# A nanobody against the molybdopterin synthase sulfur carrier subunit

The nanobody covers a helical face of the bacterial molybdopterin synthase sulfur carrier subunit, together with the neighbouring loops. Alanine, valine and proline give this surface a nonpolar patch, with glutamates and arginines alongside.

Target sequence: MKVQLRYFASIREALGTGSEALDTQARTLAELRAELVARGGAYAEALAPGNSVRVALNQTMSDETAVLSEGAEVGFFPPVTGG

Starting nanobody: QVQLQESGGGLVQPGGSLRLSCAASGFTSYDLSDSWVRQAPGEGREWVSSIIVSTGTTYYADSVKGRFTIARDNVKNTLYLLMDSLKSDDTAVYYCAKHDFDYSEGRSRMYWGQGTQVTVSS

Predicted complex (target, then binder):
């Protein structure tokens, strides 16, 4: 399954990229996020489940139970900053 | 609820080898991936290695590639880290971590062990 990843704001800065095309066997947002976290380094630090990262599936804010489909666009957003 | 316990640490000379183990007890809903993370004195935590449970895909930090091997025993639900060619820079407390999806709560959780000390010195 091919998905399109978008990384925003401080997540984009931490990862050094704002987008990525990925071939994945993940079926849900939870599995996809875990695959990215498993890469370690900046991915683990930015996307770990303990972080208040917000996730959008096809431009709709979604929880981790959301099911992926071919060509899905998944956006990762940091928590509100300046707090 | 879920408890993780590392073992296998100790004092070794440079060039030596160790095998760390991480035993899990309690209930997990769905184990997504397992990892090893280390922390040297006065430093932040450093990710070492991960394995995706469903595919067996492994990842390693550049600092340990070719020297460390992550493995899982799916029957015993035990995570291992095989460390070869150890260097003084590998001295740290090593923690195992479990990235779990909790169906009852509909969210992911990260569970951490208590750590095992690895000391590499001549």
């Amino acid at each position: 399954m091919k998905v399109q990843l978008r990384y925003f704001a401080s997540i984009r800065e931490a990862l050094g990229t704002g987008s990525e095309a990925l071939d994945t066997q993940a079926r849900t947002l939870a599995e996809l996020r875990a695959e990215l976290v498993a890469r370690g380094g900046a991915y683990a630090e930015a996307l770990a489940p303990g972080n208040s990262v917000r996730v959008a599936l096809n431009q709709t804010m979604s929880d981790e139970t959301a099911v992926l489909s071919e060509g899905a666009e998944v956006g990762f957003f940091p928590p509100v900053t300046g707090g | 609820q879920v408890q993780l316990q590392e073992s296998g640490g100790g004092l070794v000379q440079p060039g030596g080898s160790l095998r760390l183990s991480c035993a899990a007890s309690g209930f997990t809903s769905y184990d997504l991936s397992d990892s090893w993370v280390r922390q040297a004195p006065g430093e932040g935590r450093e990710w070492v290695s991960s394995i995706i449970v469903s595919t067996g895909t492994t990842y390693y930090a550049d600092s340990v590639k070719g020297r460390f091997t992550i493995a899982r025993d799916n029957v015993k639900n035990t995570l291992y880290l095989l460390m070869d060619s150890l260097k003084s820079d590998d001295t740290a407390v090593y923690y195992c971590a479990k990235h779990d999806f909790d169906y009852s709560e509909g969210r992911s959780r990260m569970y951490w062990g208590q750590g095992t000390q690895v000391t590499v010195s001549s």

Every structure and binding outcome here comes from computation rather than experiment. Residues are numbered sequentially along each chain, not by an antibody scheme.

Initially, the binder's CDR1 loop meets target A30, E31 and A34, its CDR2 gathers around target A38, and its CDR3 reaches target V37, P49, E64 and T65. Each variant is built on and compared with the reference, the best design so far.

## 1. S108M

With S108M in place, predicted binding falls sharply. In CDR3, S108 hydrogen-bonds to target E64 through both backbone and side chain. Methionine has no hydroxyl to offer that carboxylate, a plausible cause, although the variant cannot be placed reliably on the target.

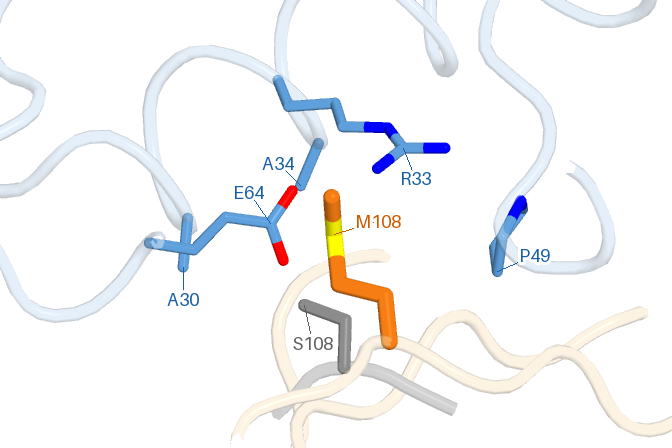
S108M near target P49 and E64, with the old side chain gray, the new one orange and target residues blue. Here and below, any dashes link polar atoms that lie close in one sampled model; the text goes by what most predictions agree on, which may be fewer bonds.

## 2. S50K

With S50K, the target is predicted to be engaged far worse than by the reference. S50 in CDR2 rests against target A38 and hydrogen-bonds to its backbone. No dependable complex emerges with lysine, which may be too long for so close an approach.

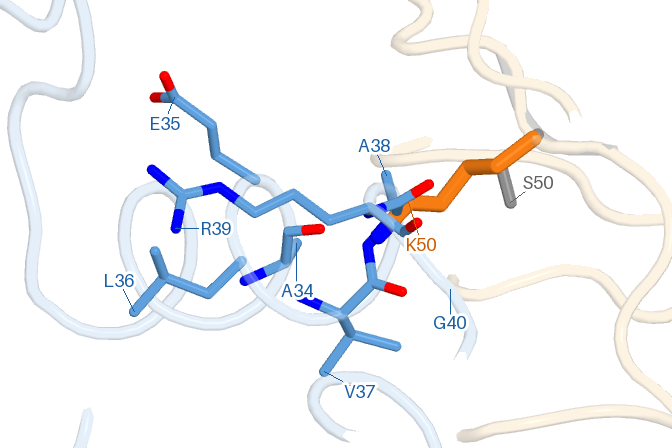
S50K laid onto the reference pose, beside target V37, A38 and R39.

## 3. S108R

With S108R, the modelled association seems to deteriorate greatly, leaving the binder's position uncertain. Arginine could in principle pair with target E64, but its charge apparently cannot replace serine's short hydrogen bond.

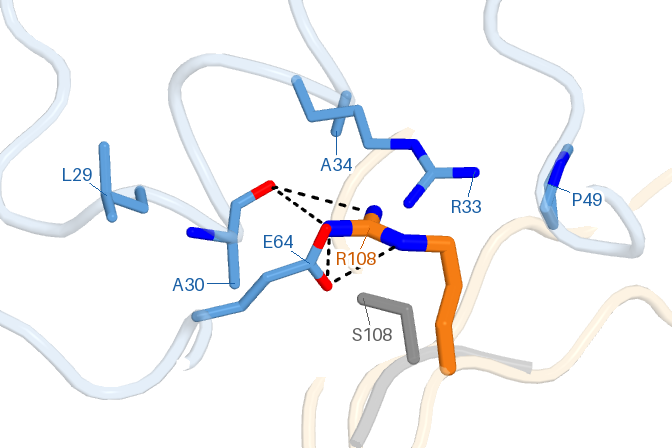
S108R with target R33, P49 and E64.

## 4. S50F and H99V

The S50F/H99V variant should, by prediction, bind far less avidly than the reference. Binder S50 touches target A38, while H99 in CDR3 lies against target A34, V37 and P49. The new contacts cannot be established. Crowding at position 50 is possible, but neither substitution is tested alone.

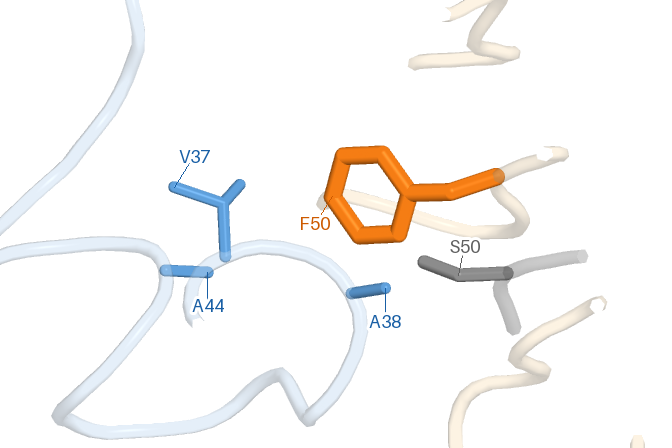
S50F with target V37, A38 and A44.

## 5. Y59F and H99F

With Y59F and H99F in place, predicted binding stays about level. In CDR2, F59 keeps tyrosine's contacts with target A38 and R39. Binder F99 retains histidine's partners and adds target R33, but packing is lost between binder Y30 and target E31, and between binder I52 and target A38. These changes may cancel, and the pair is not kept.

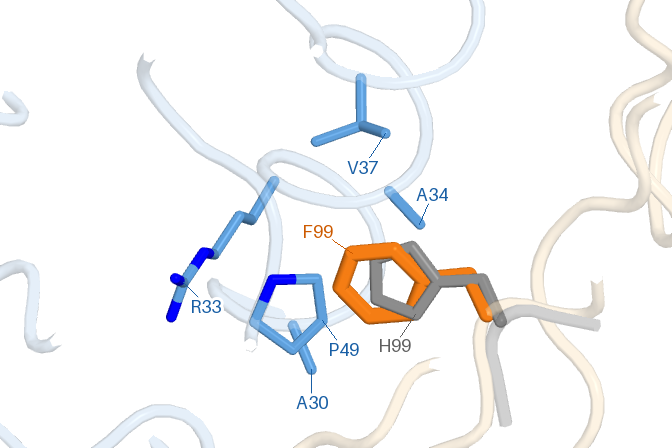
H99F with target R33, A34, V37 and P49.

## 6. S108I and R109T

With S108I and R109T, computed engagement is much poorer than the reference's, and no trustworthy arrangement is found. In CDR3, R109 only grazes target P49, so losing the S108 hydroxyl at target E64 is the likelier cause, though the effects are not separated.

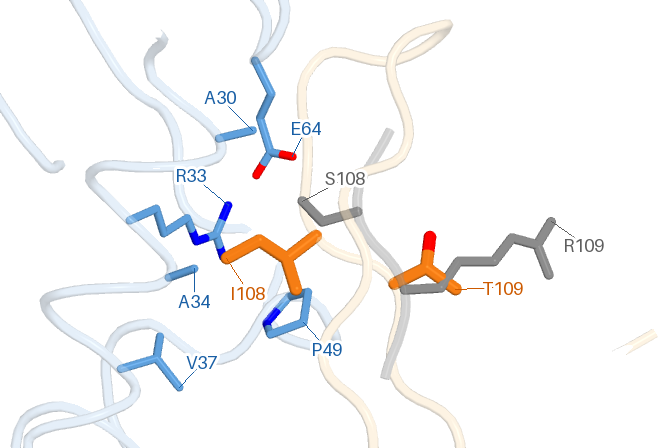
S108I and R109T laid onto the reference pose, near target P49 and E64.

## 7. L32T and S33A

With L32T and S33A in CDR1, the modelled association appears to weaken severely. Binder L32 covers target A30, E31 and A34, while S33 only brushes target A34 and A38. The variant's placement is unresolved, but a smaller, more polar threonine may cover this helix poorly.

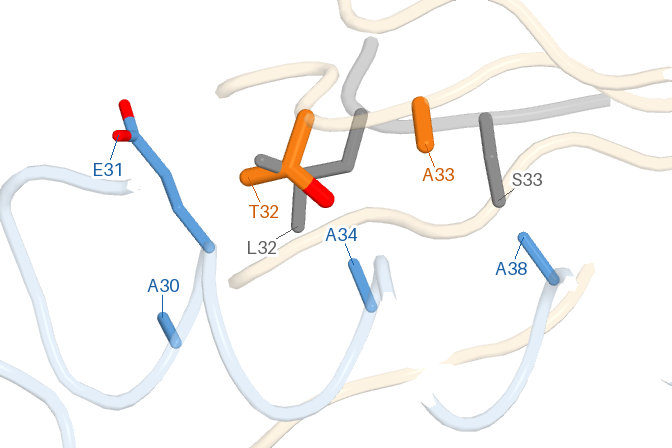
L32T and S33A with target A30, E31, A34 and A38.

## 8. H99I

The H99I variant is expected to bind more avidly than the reference, and replaces it. Isoleucine gives up target A34 but keeps V37 and P49, nonpolar partners that plausibly suit it better than they suit histidine. The framework contacts change too: binder R45 gains a salt bridge to target E45, and binder W47 trades target R39 for V37 and A44.

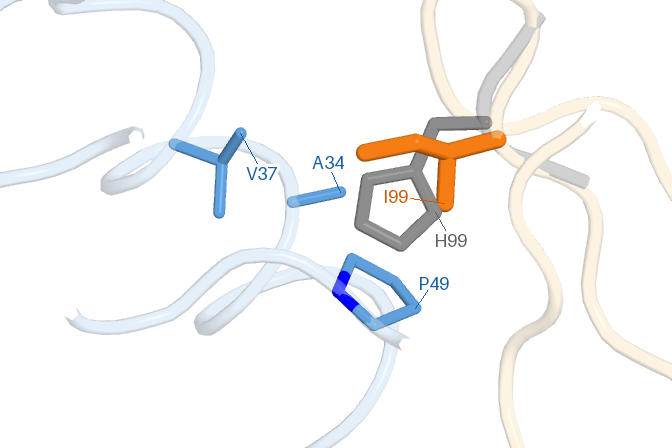
H99I with target A34, V37 and P49.

## 9. S108R

With S108R on the I99 background, predicted binding drops steeply. Here binder S108 touches target P49 as well as bonding to E64. Arginine again yields no reliable complex, suggesting that I99 does not make this serine dispensable.

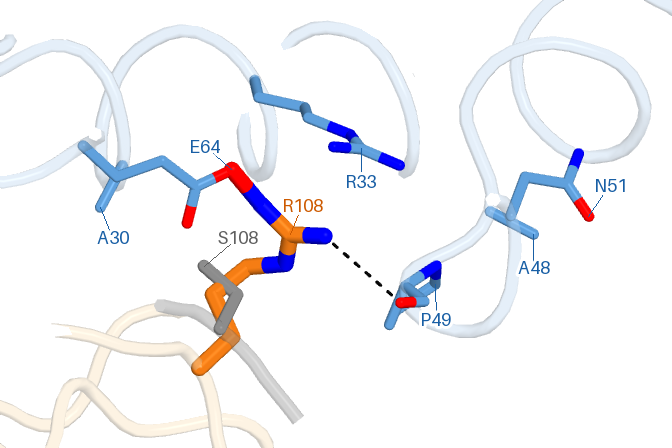
S108R with target R33, A48, P49 and E64.

## 10. I52F

With I52F, the target is engaged far less well in the model than by the reference. I52 in CDR2 sits against target E35 and A38, whereas phenylalanine lies over E31, A34 and E35. The salt bridge from binder R45 to target E45 disappears, so the larger ring may shift how the nanobody sits.

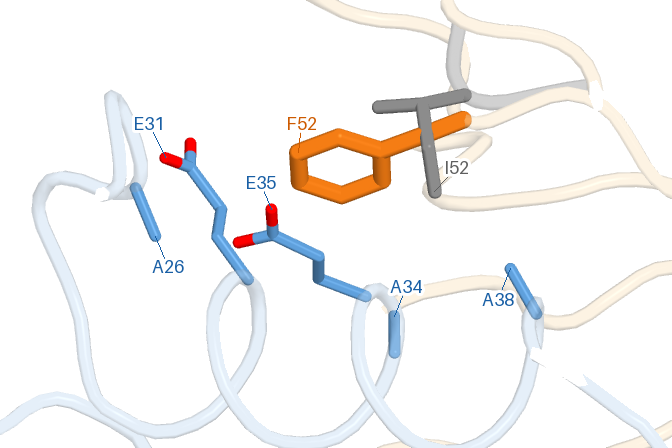
I52F with target E31, A34, E35 and A38.

## 11. Y59V and F101L

With Y59V and F101L, the computed association seems to improve, and both are carried forward. Binder V59 keeps target A38 but loses R39. In CDR3, L101 keeps target A30 and T65 but loses E64, and binder Y103 now reaches target T65.

Binder L32 also loses target A34, and hydrogen bonds vanish from binder W47 to target E45 and from binder S50 to the target A38 backbone. Given these losses, the contacts alone do not explain the gain.

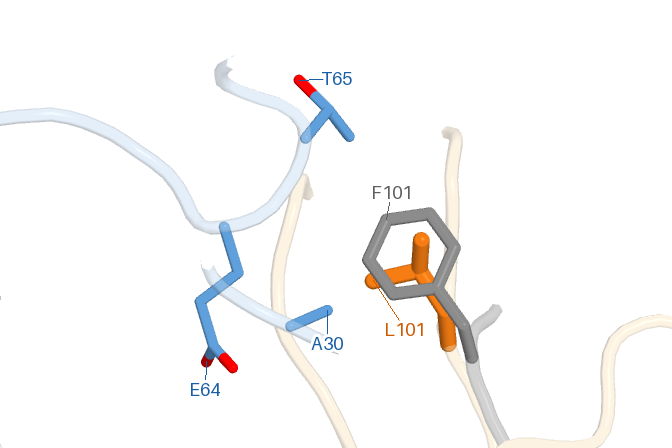
F101L with target A30, E64 and T65.

## 12. S29G and V59Y

The S29G/V59Y variant is predicted to bind more tightly and becomes the reference. Restored Y59 touches target R39 again as well as A38. Binder Y30 gains hydrogen bonds to target R27 and E31, and binder W47 regains its bond to target E45. Position 29 in CDR1 makes no lasting contact before or after. Glycine might help the loop orient Y30, but its contribution is not isolated.

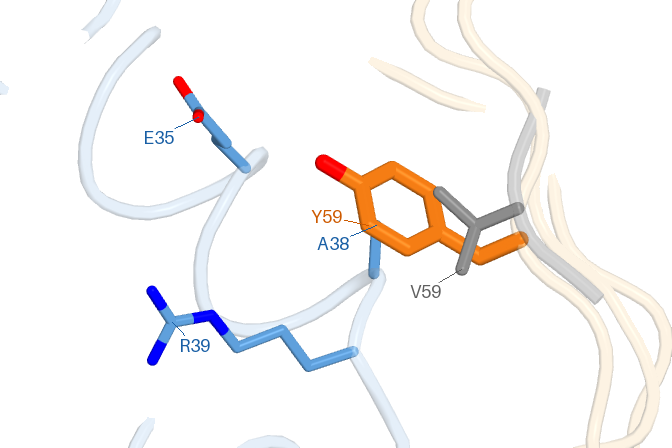
V59Y with target E35, A38 and R39.

## 13. L32Y and S50L

With L32Y and S50L in place, predicted binding falls heavily, with no settled placement. Binder L32 lies on target A30, E31 and A34, and binder S50 on target A38. Both replacements add bulk against the helix, which may prevent a close fit.

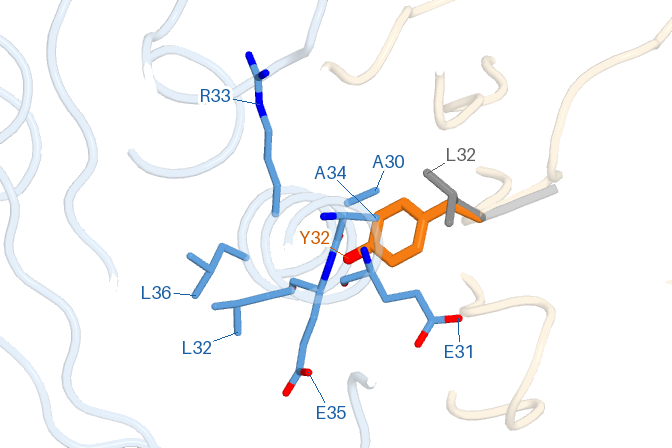
L32Y laid onto the reference pose, beside target A30, E31 and A34.

## 14. Y59R and S108N

With Y59R and S108N, modelled engagement is worse than the reference's. Binder R59 leaves target A38 but stays on R39 and hydrogen-bonds to its backbone. Binder N108 contacts target A30, P49 and E64 and bonds to the A30 backbone. It keeps its own backbone bond to E64, but serine's side-chain bond is gone, as is the bond from binder Y30 to target E31. The new polar contacts apparently do not compensate.

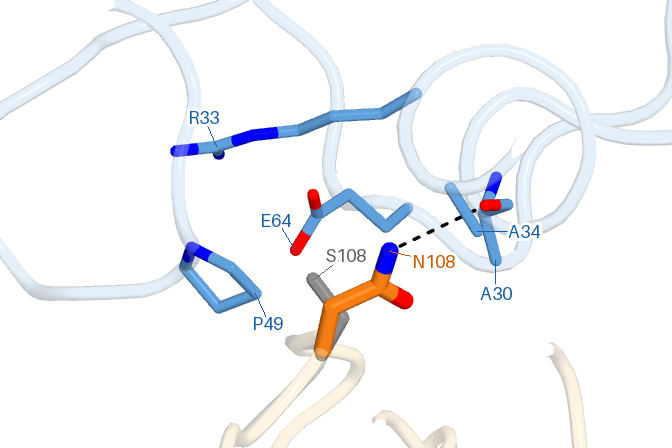
S108N with target A30, P49 and E64.

## 15. Y59N and S108A

With Y59N and S108A, the predicted association deteriorates greatly, and the new contacts are uncertain. Asparagine lacks the ring that covers target A38 and R39, and alanine lacks the hydroxyl that bonds to target E64. Small size alone may be insufficient at binder position 108, though Y59N confounds that reading.

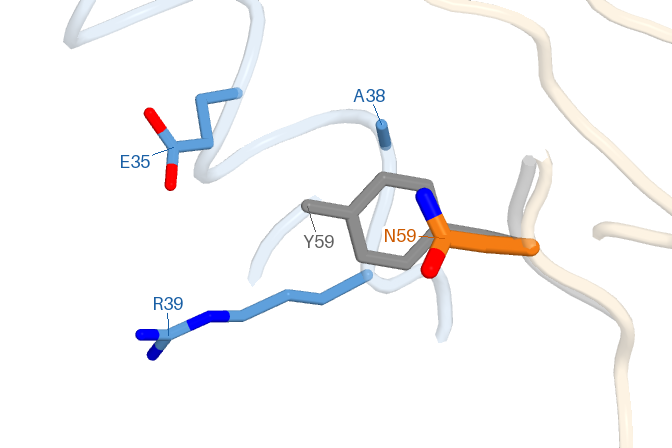
Y59N laid onto the reference pose, near target E35, A38 and R39.

## 16. L101F

The L101F variant is expected to bind much less avidly than the reference. Either side chain touches target A30 and T65. With phenylalanine, binder S50 bonds to the target A38 backbone and binder I52 meets target E35. However, binder Y30 loses its bond to target R27, binder Y103 leaves target T65, and binder G106 loses its backbone pairing with target E64. This lone reversal favors leucine in this background, perhaps because it lets the rest of CDR3 settle closer.

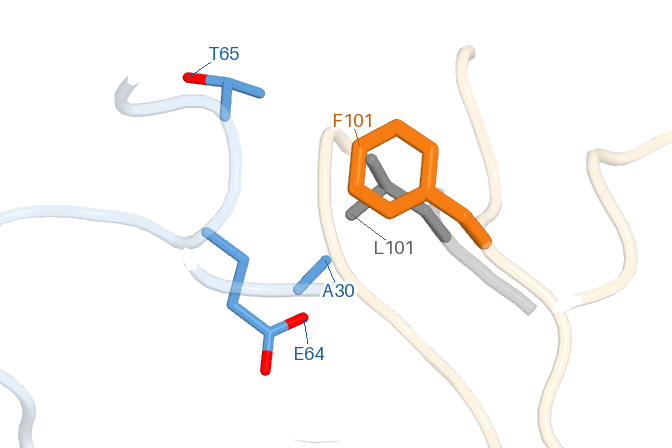
L101F with target A30, E64 and T65.

## 17. Y30H and Y59E

With Y30H and Y59E in place, computed binding plunges and no convincing complex forms. Histidine may not reach target R27 and E31 as binder Y30 does. Glutamate replaces the ring over target A38 and R39 with a negative charge near target E35. Either could contribute.

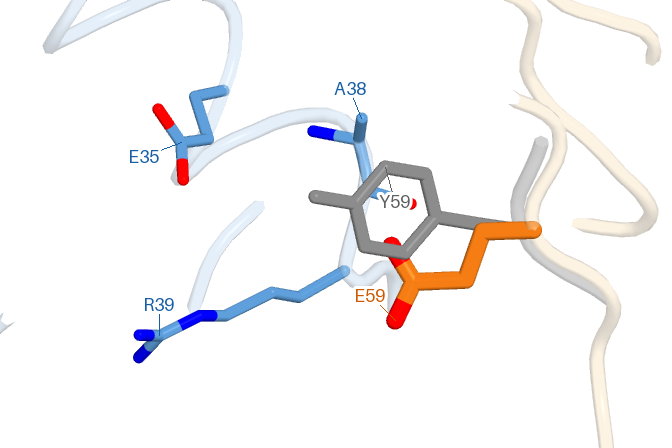
Y59E laid onto the reference pose, near target E35, A38 and R39.

## 18. R107T and S108L

With R107T and S108L, the target is predicted to be engaged far worse than by the reference. Position 107 in CDR3 only skims target E64 with either residue. Binder L108 rests against target A30, R33, P49 and E64 but lacks serine's hydrogen bonds to E64. Binder S50 gains a bond to the target A38 backbone, while binder Y30 loses its bond to target E31. Added packing seems a poor exchange for the polar anchor.

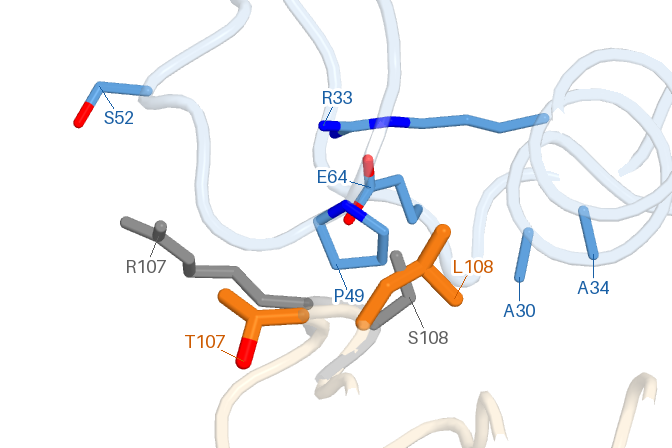
S108L and R107T with target A30, R33, P49 and E64.

## The best design and what the target favors

Variant 12 is the best overall and is predicted to bind far better than the start. It carries S29G, H99I and F101L, with position 59 returned to tyrosine.

Final nanobody: QVQLQESGGGLVQPGGSLRLSCAASGFTGYDLSDSWVRQAPGEGREWVSSIIVSTGTTYYADSVKGRFTIARDNVKNTLYLLMDSLKSDDTAVYYCAKIDLDYSEGRSRMYWGQGTQVTVSS

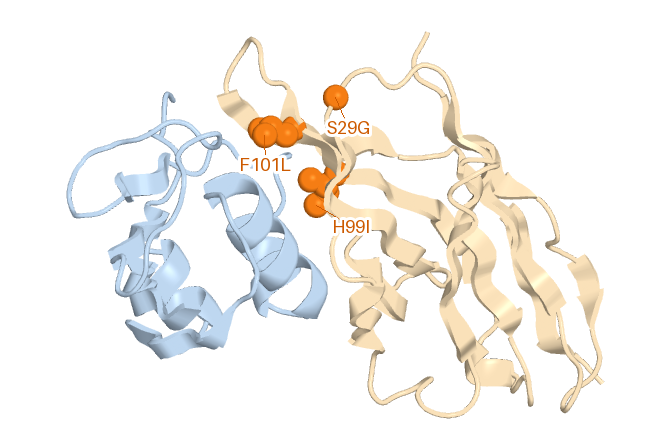
The final complex, with the target pale blue, the binder pale orange and side chains that differ from the start as orange spheres.

The predictions favor medium-sized aliphatic side chains in CDR3: I99 against target V37 and P49, and L101 against target A30 and T65. They also favor serine at binder position 108, bonded to target E64 alongside the binder's G106 backbone. Every variant replacing that serine fares worse, although several carry another substitution.

Along the helix, the favored binder has Y30 bonding to target R27 and E31, L32 covering target A30, E31 and A34, a small S50 against target A38, and an aromatic ring at 59 over target A38 and R39. Framework W47 extends the interface over target V37, G40 and A44 and bonds to target E45.

The predictions argue against phenylalanine at binder position 52 or 101 and against larger side chains at 50. Less certainly, since the evidence comes from paired substitutions, they also disfavor replacing L32 or putting a charged or small polar residue at 59.